# Fitting a minibinder to a YpeB-like protein

The binder covered a surface of the Enterovirga peptidase YpeB-like protein where a set of strands lay beside short helices. The strands offered exposed backbone and a mix of charged and nonpolar side chains, while the helices added small, mostly nonpolar patches. Every structure and binding outcome here was predicted in silico, and none was measured.

Target sequence: MWRALGIVLILLGGAEPSGAADPPEELAACLSSGDAEEAVASRRVIRPAAAIGAARDAVPNGDVLRASLCRDGGALVYRITTLRGDGRLARVTVDAPSGKVRSIH

Starting minibinder, 81 residues: GVSEEEIEELFRYFLAMRRGDDEALKELVRLMKKFPDPDILEREADRARRRYGDLREEFEKFREGIRSWKENGVLMDLFFQ

Co-folded model of the target and the binder:
């Protein structure tokens, strides 16, 4: 009789819903340096220098200030922020596996 | 050199930049360009790391950003060894 109470504890731990309702990864989930290094070393993504070069080509008079490797809808992208000569920022999103520029905002 | 107050100021802008503050990004880069020797920035940030025990993970990302700045002239939120 006393052992029936243990079943309740199993139910509390066993069926938690997945984190599907969590905040979208692309807003908060830029990779740590270790994870980014692993992605580059495993050749899942191009090297950061190549992505920075692609961004410079896409914004020719821009100065690259910052680069991050982040998730966007399950894909890896480099988010590269450039400063234009007029003082406006341009955000270049580069597909991290291919190096293809996806967008410039 | 670089004072502890200067390292703290850079770190505050770094944290704001990571939260999406574009003006903090511009100011952080402007301030980092004032220091013509990025080796000094890296050394002084390393010395300061113990002061930020409560923010150790964030401060390590900041130190990685300084290393990227030294190596690439670009502030990256990620590092490579």
């Amino acid at each position: 009789m006393w052992r029936a109470l243990g079943i309740v504890l199993i139910l509390l731990g066993g069926a938690e819903p997945s984190g599907a309702a969590d905040p979208p990864e692309e807003l908060a989930a830029c990779l740590s340096s270790g994870d980014a290094e692993e992605a580059v070393a495993s050749r899942r993504v191009i090297r950061p220098a190549a992505a920075i070069g692609a961004a410079r080509d896409a914004v020719p008079n821009g100065d690259v200030l910052r680069a991050s490797l982040c998730r966007d809808g399950g894909a890896l992208v480099y988010r590269i922020t450039t400063l234009r000569g007029d003082g406006r920022l341009a955000r270049v999103t580069v597909d991290a596996p291919s190096g293809k520029v996806r967008s410039i905002h | 050199g670089v004072s502890e107050e200067e390292i703290e100021e850079l770190f505050r802008y770094f944290l704001a930049m990571r939260r999406g503050d574009d003006e903090a990004l511009k100011e952080l880069v402007r301030l980092m360009k004032k220091f013509p020797d990025p080796d000094i920035l890296e050394r002084e940030a390393d010395r300061a790391r113990r002061r930020y025990g409560d923010l150790r993970e964030e401060f390590e990302k900041f130190r990685e950003g300084i290393r990227s700045w030294k190596e690439n002239g670009v502030l990256m939120d990620l590092f490579f060894q």

The binder's second helix lay across target Leu65, Arg66 and Leu89. Its C-terminal loop paired with the backbone of target Leu65 and Ala67, then continued toward the helices. Each trial altered the parent, meaning the best design up to that point.

## Trial 1: p.Met17Trp + p.Leu25Gln

The calculation strongly disfavored p.Met17Trp + p.Leu25Gln. In the parent, first-helix Met17 lay against target Arg66 and hydrogen-bonded to it through its backbone, while second-helix Leu25 nestled against target Leu65, Arg66 and Thr81. The variant could not be placed reliably. Either the bulky tryptophan or the polar glutamine might have disturbed this patch.

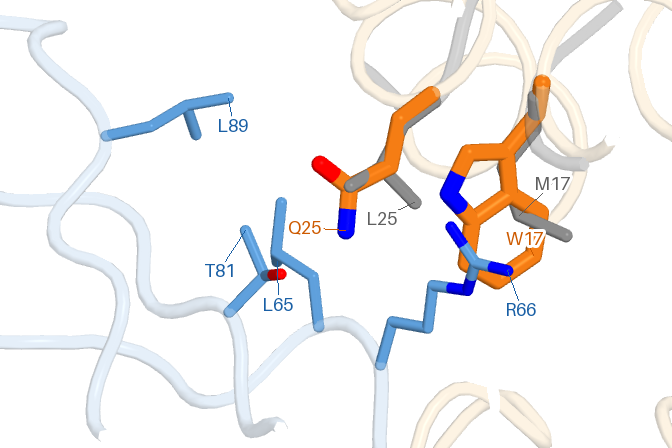
The p.Met17Trp + p.Leu25Gln variant laid onto the parent's pose near target Leu65, Arg66, Thr81 and Leu89, with old side chains gray, new ones orange and target residues blue. The close-ups each come from a single predicted structure, whose polar contacts are dashed; a bond that most other predictions lack is treated as absent in the text.

## Trial 2: p.Phe80Pro

The change p.Phe80Pro, near the end of the binder's loop, was computed to be favorable and entered the parent. Phe80 had covered target Glu37, Val40 and Pro48, whereas proline only grazed Ser32. Binder Met76, however, gained contact with target Pro48. Removing the large ring and stiffening the backbone may have let the loop settle differently.

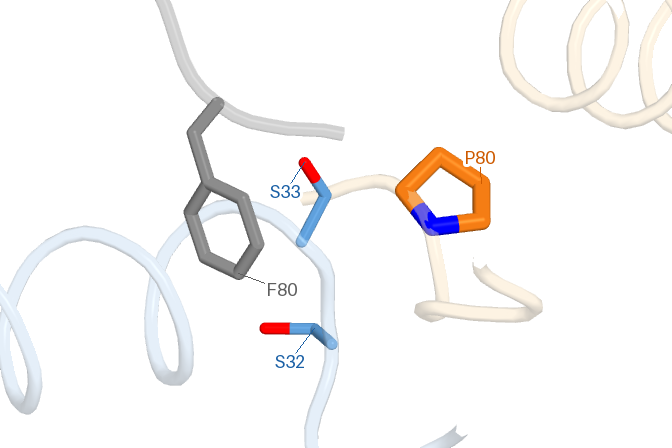
Close-up of p.Phe80Pro near target Ser32 and Ser33, with the old binder laid onto the new pose.

## Trial 3: p.Arg18Gln + p.Asp22Leu

Together, p.Arg18Gln + p.Asp22Leu were computed to be highly unfavorable. In the first helix, Gln18 replaced a positive charge near target Arg66 with a hydrogen bond to it, and binder Phe79 also reached target Pro48. In the second helix, Leu22 kept the aspartate's contact with target Leu89 but lost its salt bridge to Arg91. That loss was a plausible cause, though the paired changes could not be separated.

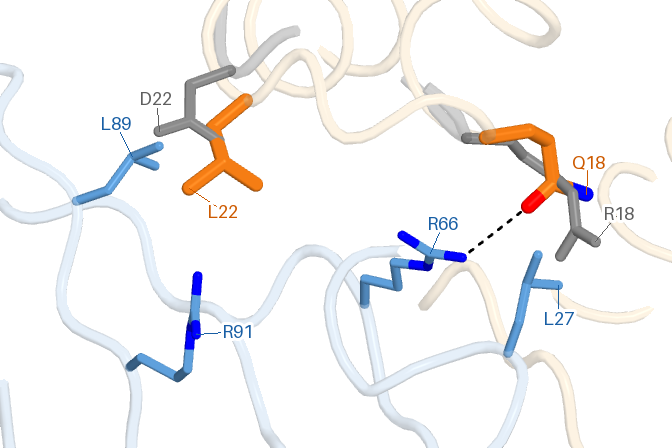
Close-up of p.Arg18Gln + p.Asp22Leu with target Arg66, Leu89 and Arg91.

## Trial 4: p.Met76Trp

The loop change p.Met76Trp was disfavored by the calculation. Tryptophan kept methionine's contacts with target Pro48 and Ala67 and added Ile52, but binder Leu78 came away from target Ala36. The rigid ring may have gained its extra surface at the expense of the neighboring loop's fit.

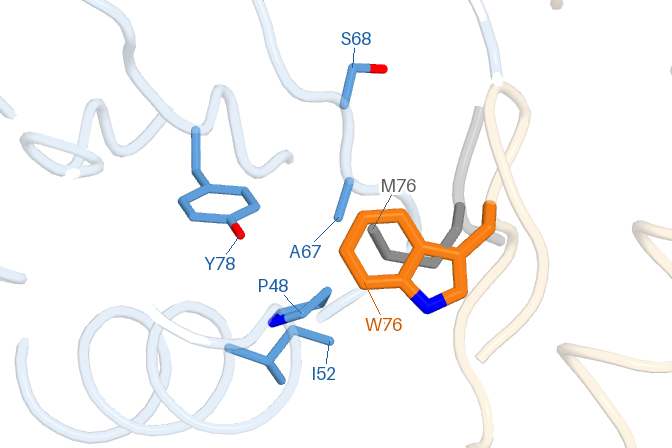
Close-up of p.Met76Trp with target Pro48, Ile52 and Ala67.

## Trial 5: p.Val74Thr

With p.Val74Thr, the computed result was far less favorable. The loop's Val74 had sat against target Ile52, Val64 and Arg66. Threonine lost Ile52, and binder Leu78 again lost target Ala36. The two side chains are nearly the same shape, so putting a hydroxyl in place of a methyl in nonpolar surroundings was the likely cost.

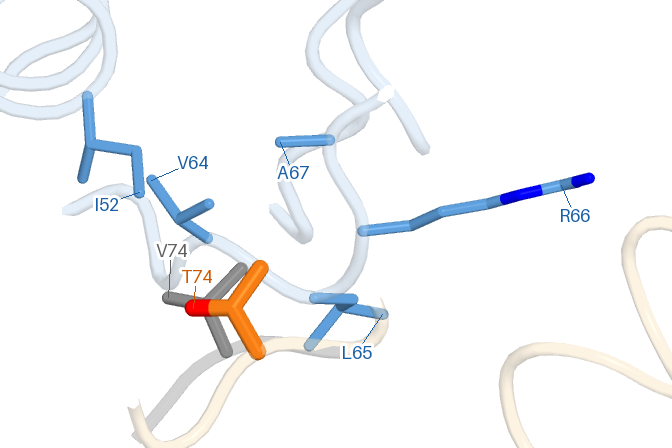
Close-up of p.Val74Thr with target Ile52, Val64 and Arg66.

## Trial 6: p.Asp22Phe

The change p.Asp22Phe was heavily disfavored by the calculation. Binder Asp22 had touched target Leu89 and paired with Arg91; with phenylalanine, no dependable binding arrangement emerged. Like the earlier leucine, it could not form the salt bridge, suggesting that charge mattered more here than extra nonpolar surface.

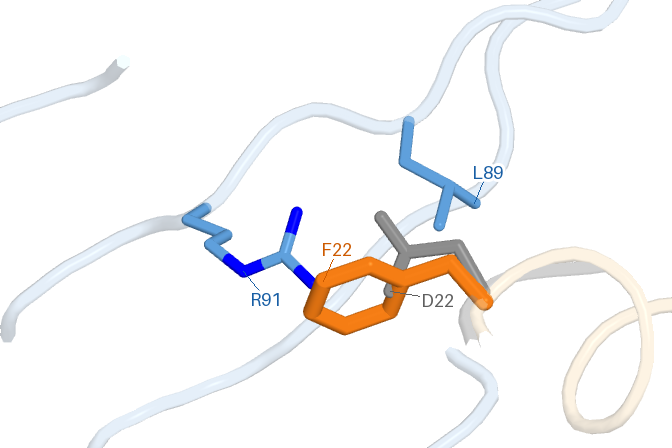
The p.Asp22Phe variant laid onto the parent's pose beside target Leu89 and Arg91.

## Trial 7: p.Leu25Ile

The calculation came out strongly against p.Leu25Ile. Binder Leu25 had fitted against target Leu65, Arg66 and Thr81, but the variant's position on the target was uncertain. Isoleucine is just as nonpolar but branches closer to the backbone, which pointed to a requirement for shape.

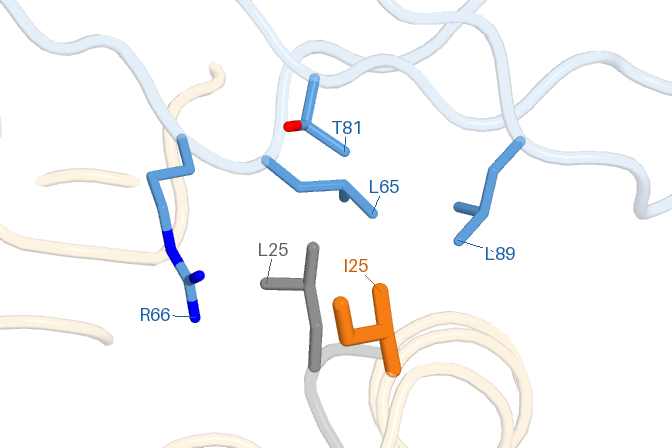
Close-up of p.Leu25Ile with target Leu65, Arg66, Thr81 and Leu89.

## Trial 8: p.Arg19Lys + p.Leu25Glu

The pair p.Arg19Lys + p.Leu25Glu was computed to be very unfavorable. First-helix Arg19 had no consistent contact with the target, whereas Leu25 lay on target Leu65, Arg66 and Thr81. The model found no convincing placement for the variant. A charge in leucine's snug site was the likelier problem, even with target Arg66 nearby, though neither change was isolated.

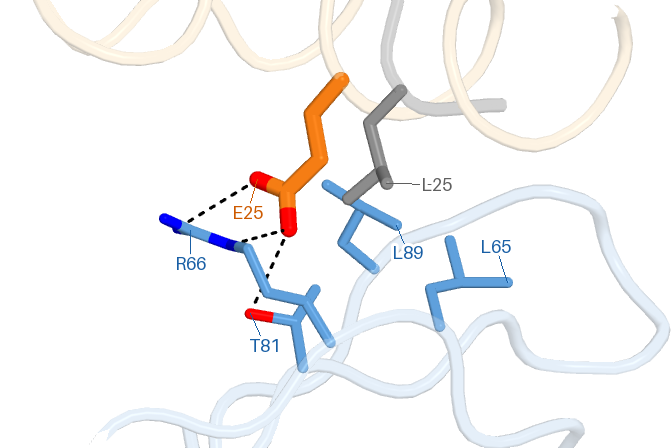
Close-up of p.Leu25Glu with target Leu65, Arg66, Thr81 and Leu89.

## Trial 9: p.Leu78Tyr

The calculation favored p.Leu78Tyr, and this loop change was carried forward. Leucine had touched target Ala36, Ser68 and Leu69. Tyrosine kept Ala36 and exchanged the others for Ser32 and Ser33. A flat ring with a polar tip may have suited this stretch of small, partly polar residues.

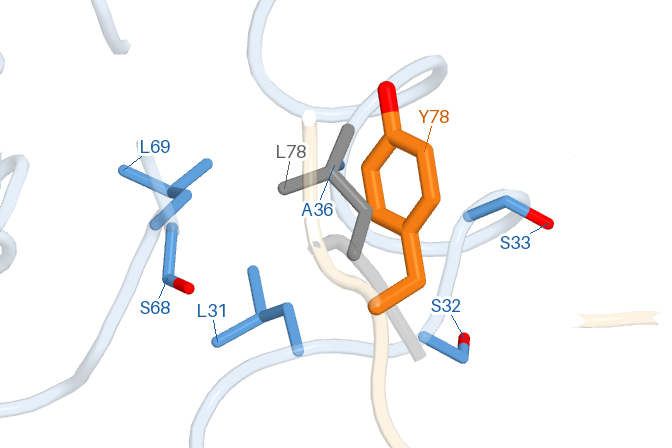
Close-up of p.Leu78Tyr with target Ser32, Ser33, Ala36, Ser68 and Leu69.

## Trial 10: p.Arg18Gln + p.Asn72Tyr

The combination p.Arg18Gln + p.Asn72Tyr was computed to be favorable, and both changes joined the parent. Binder position 18 only brushed target Arg66, before and after. In the fourth helix, Asn72 had just reached target Ala49 and Ile52, while tyrosine lay against both and Pro48.

Two backbone hydrogen bonds were lost, from binder Asp77 to target Ser68 and from binder Phe79 to target Ser32. Better coverage of the nonpolar patch may have outweighed them, but removing a positive charge near target Arg66 could also have helped.

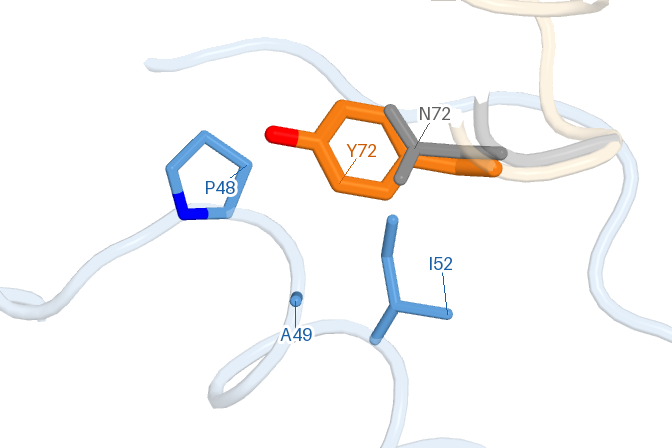
Close-up of p.Asn72Tyr with target Pro48, Ala49 and Ile52.

## Trial 11: p.Val74Phe

For p.Val74Phe, the computed outcome was sharply unfavorable. Phenylalanine kept valine's contacts with target Ile52 and Val64 and traded Arg66 for Leu65 and Ala67. Binder Tyr72 lost its contact with target Ile52, so the larger ring probably crowded its neighbor. Taken with the threonine result, this suggested a site that needed something both small and nonpolar.

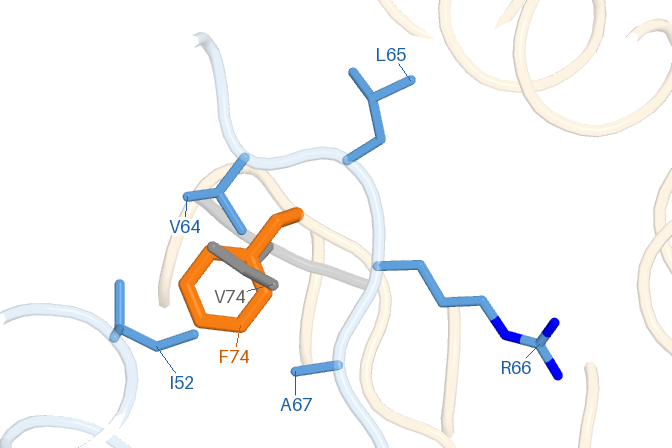
Close-up of p.Val74Phe with target Ile52, Val64, Leu65, Arg66 and Ala67.

## Trial 12: p.Asp77Thr

The change p.Asp77Thr was computed to be roughly neutral, so the parent kept aspartate. Both residues held the loop's backbone pairing with target Ala67. Threonine gave up the salt bridge to target Arg66 but rested against that residue and hydrogen-bonded to it and Ser68. The new interactions apparently made up for the missing charge.

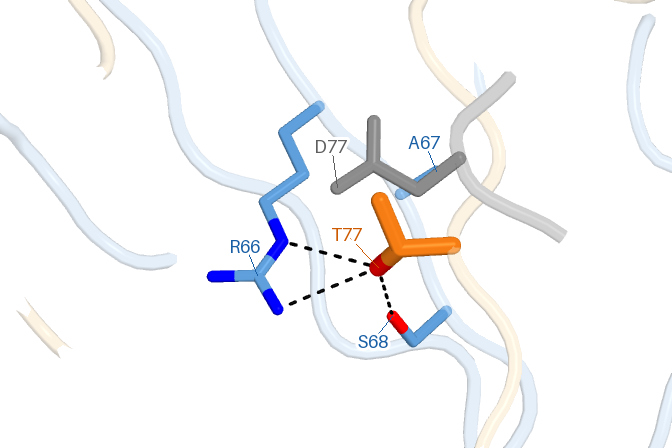
Close-up of p.Asp77Thr with target Arg66, Ala67 and Ser68.

## Trial 13: p.Leu25Ile

Applied to the updated parent, p.Leu25Ile was again strongly disfavored by the calculation. This time the contacts could be read: isoleucine kept target Leu65 but lost Arg66 and Thr81, and binder Tyr72 slipped off target Pro48. Leucine's branch, farther from the backbone, seemed necessary to span the site.

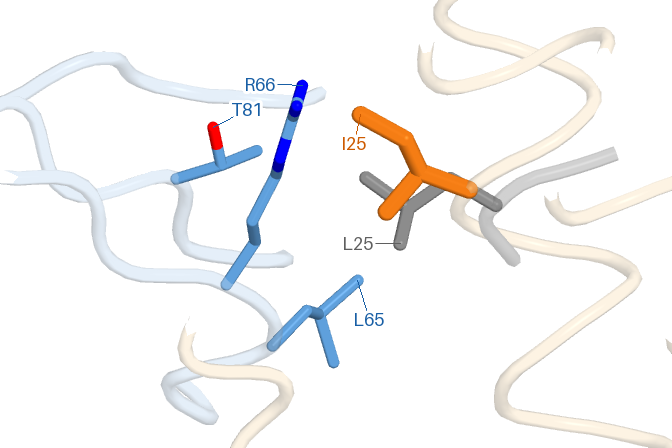
Close-up of p.Leu25Ile with target Leu65, Arg66 and Thr81.

## Trial 14: p.Val29Leu

In the second helix, p.Val29Leu was computed to be markedly unfavorable. Valine and leucine both touched target Leu65, so the contacts did not explain the result. There may have been too little room for a longer side chain.

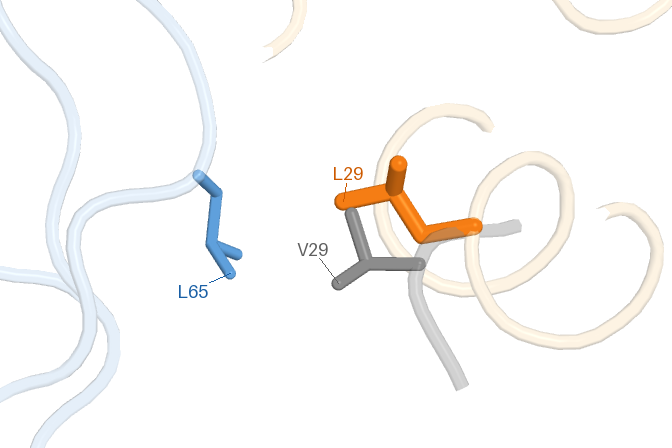
Close-up of p.Val29Leu with target Leu65.

## Trial 15: p.Lys33Leu

The calculation disfavored p.Lys33Leu. Lys33, farther along the second helix, had formed a salt bridge with target Asp63, while leucine made no lasting contact with the target. The change seemingly removed a useful charge pair and offered nothing in return.

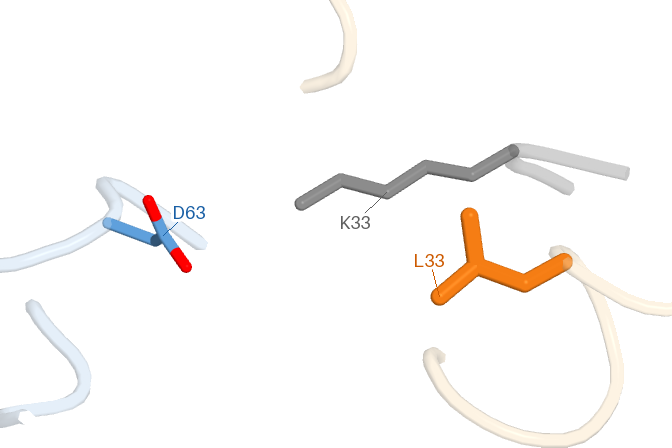
Close-up of p.Lys33Leu with target Asp63.

## Trial 16: p.Tyr78Ile

The loop change p.Tyr78Ile was computed to be unfavorable. In this parent, binder Tyr78 lay along target Cys30, Leu31 and Ser32. Isoleucine instead met target Ala36, Leu69 and the target's own Tyr78, and the binder shifted. Binder Met76 gained target Ile52 and binder Asp77 gained target Ser68, but binder Tyr72 lost target Pro48. Like leucine before it, isoleucine turned toward target Leu69, apparently a less suitable fit than tyrosine's.

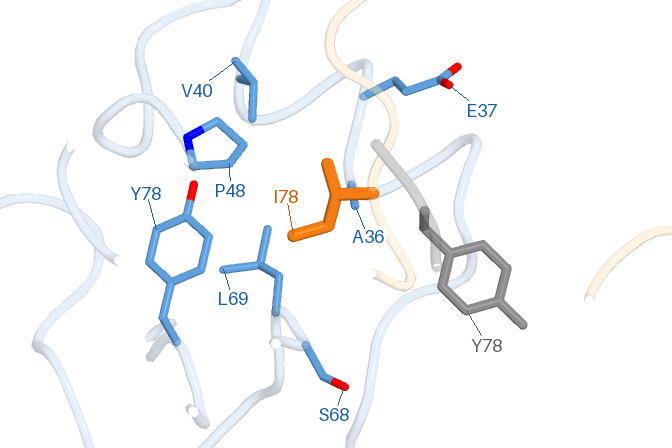
Close-up of p.Tyr78Ile with target Ala36, Leu69 and Tyr78.

## The resulting design

The best design came from trial 10 and carried p.Arg18Gln + p.Asn72Tyr + p.Leu78Tyr + p.Phe80Pro. The calculation favored it over the start by a wide margin and modelled its interface with confidence. In that model, binder Pro80 rested on target Ala36, Glu37 and Pro48.

Final sequence: GVSEEEIEELFRYFLAMQRGDDEALKELVRLMKKFPDPDILEREADRARRRYGDLREEFEKFREGIRSWKEYGVLMDYFPQ

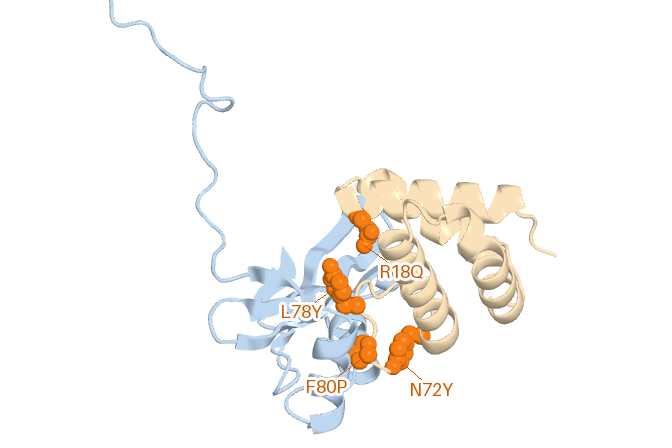
The final complex, with the target pale blue, the binder pale orange and side chains that differ from the start shown as orange spheres.

## What this target wanted

The predictions favored a closely fitted nonpolar core: binder Leu25 against target Leu65, Arg66 and Thr81, Val29 against target Leu65, and Val74 against target Ile52 and Val64. Beside it, the backbone of binder Leu75 and Asp77 paired with the target strand.

Around that core, they favored an acid at binder position 22 for target Arg91 and a base at 33 for target Asp63. Position 77 accepted either aspartate or threonine. Toward the target's helices and adjoining loop, they preferred methionine at 76, tyrosine at 78, proline at 80 and, tested only alongside Gln18, tyrosine at 72.

The calculations argued against altering the core's size, branching or polarity, adding bulk at binder position 76, and trading the salt bridges at 22 or 33 for nonpolar side chains.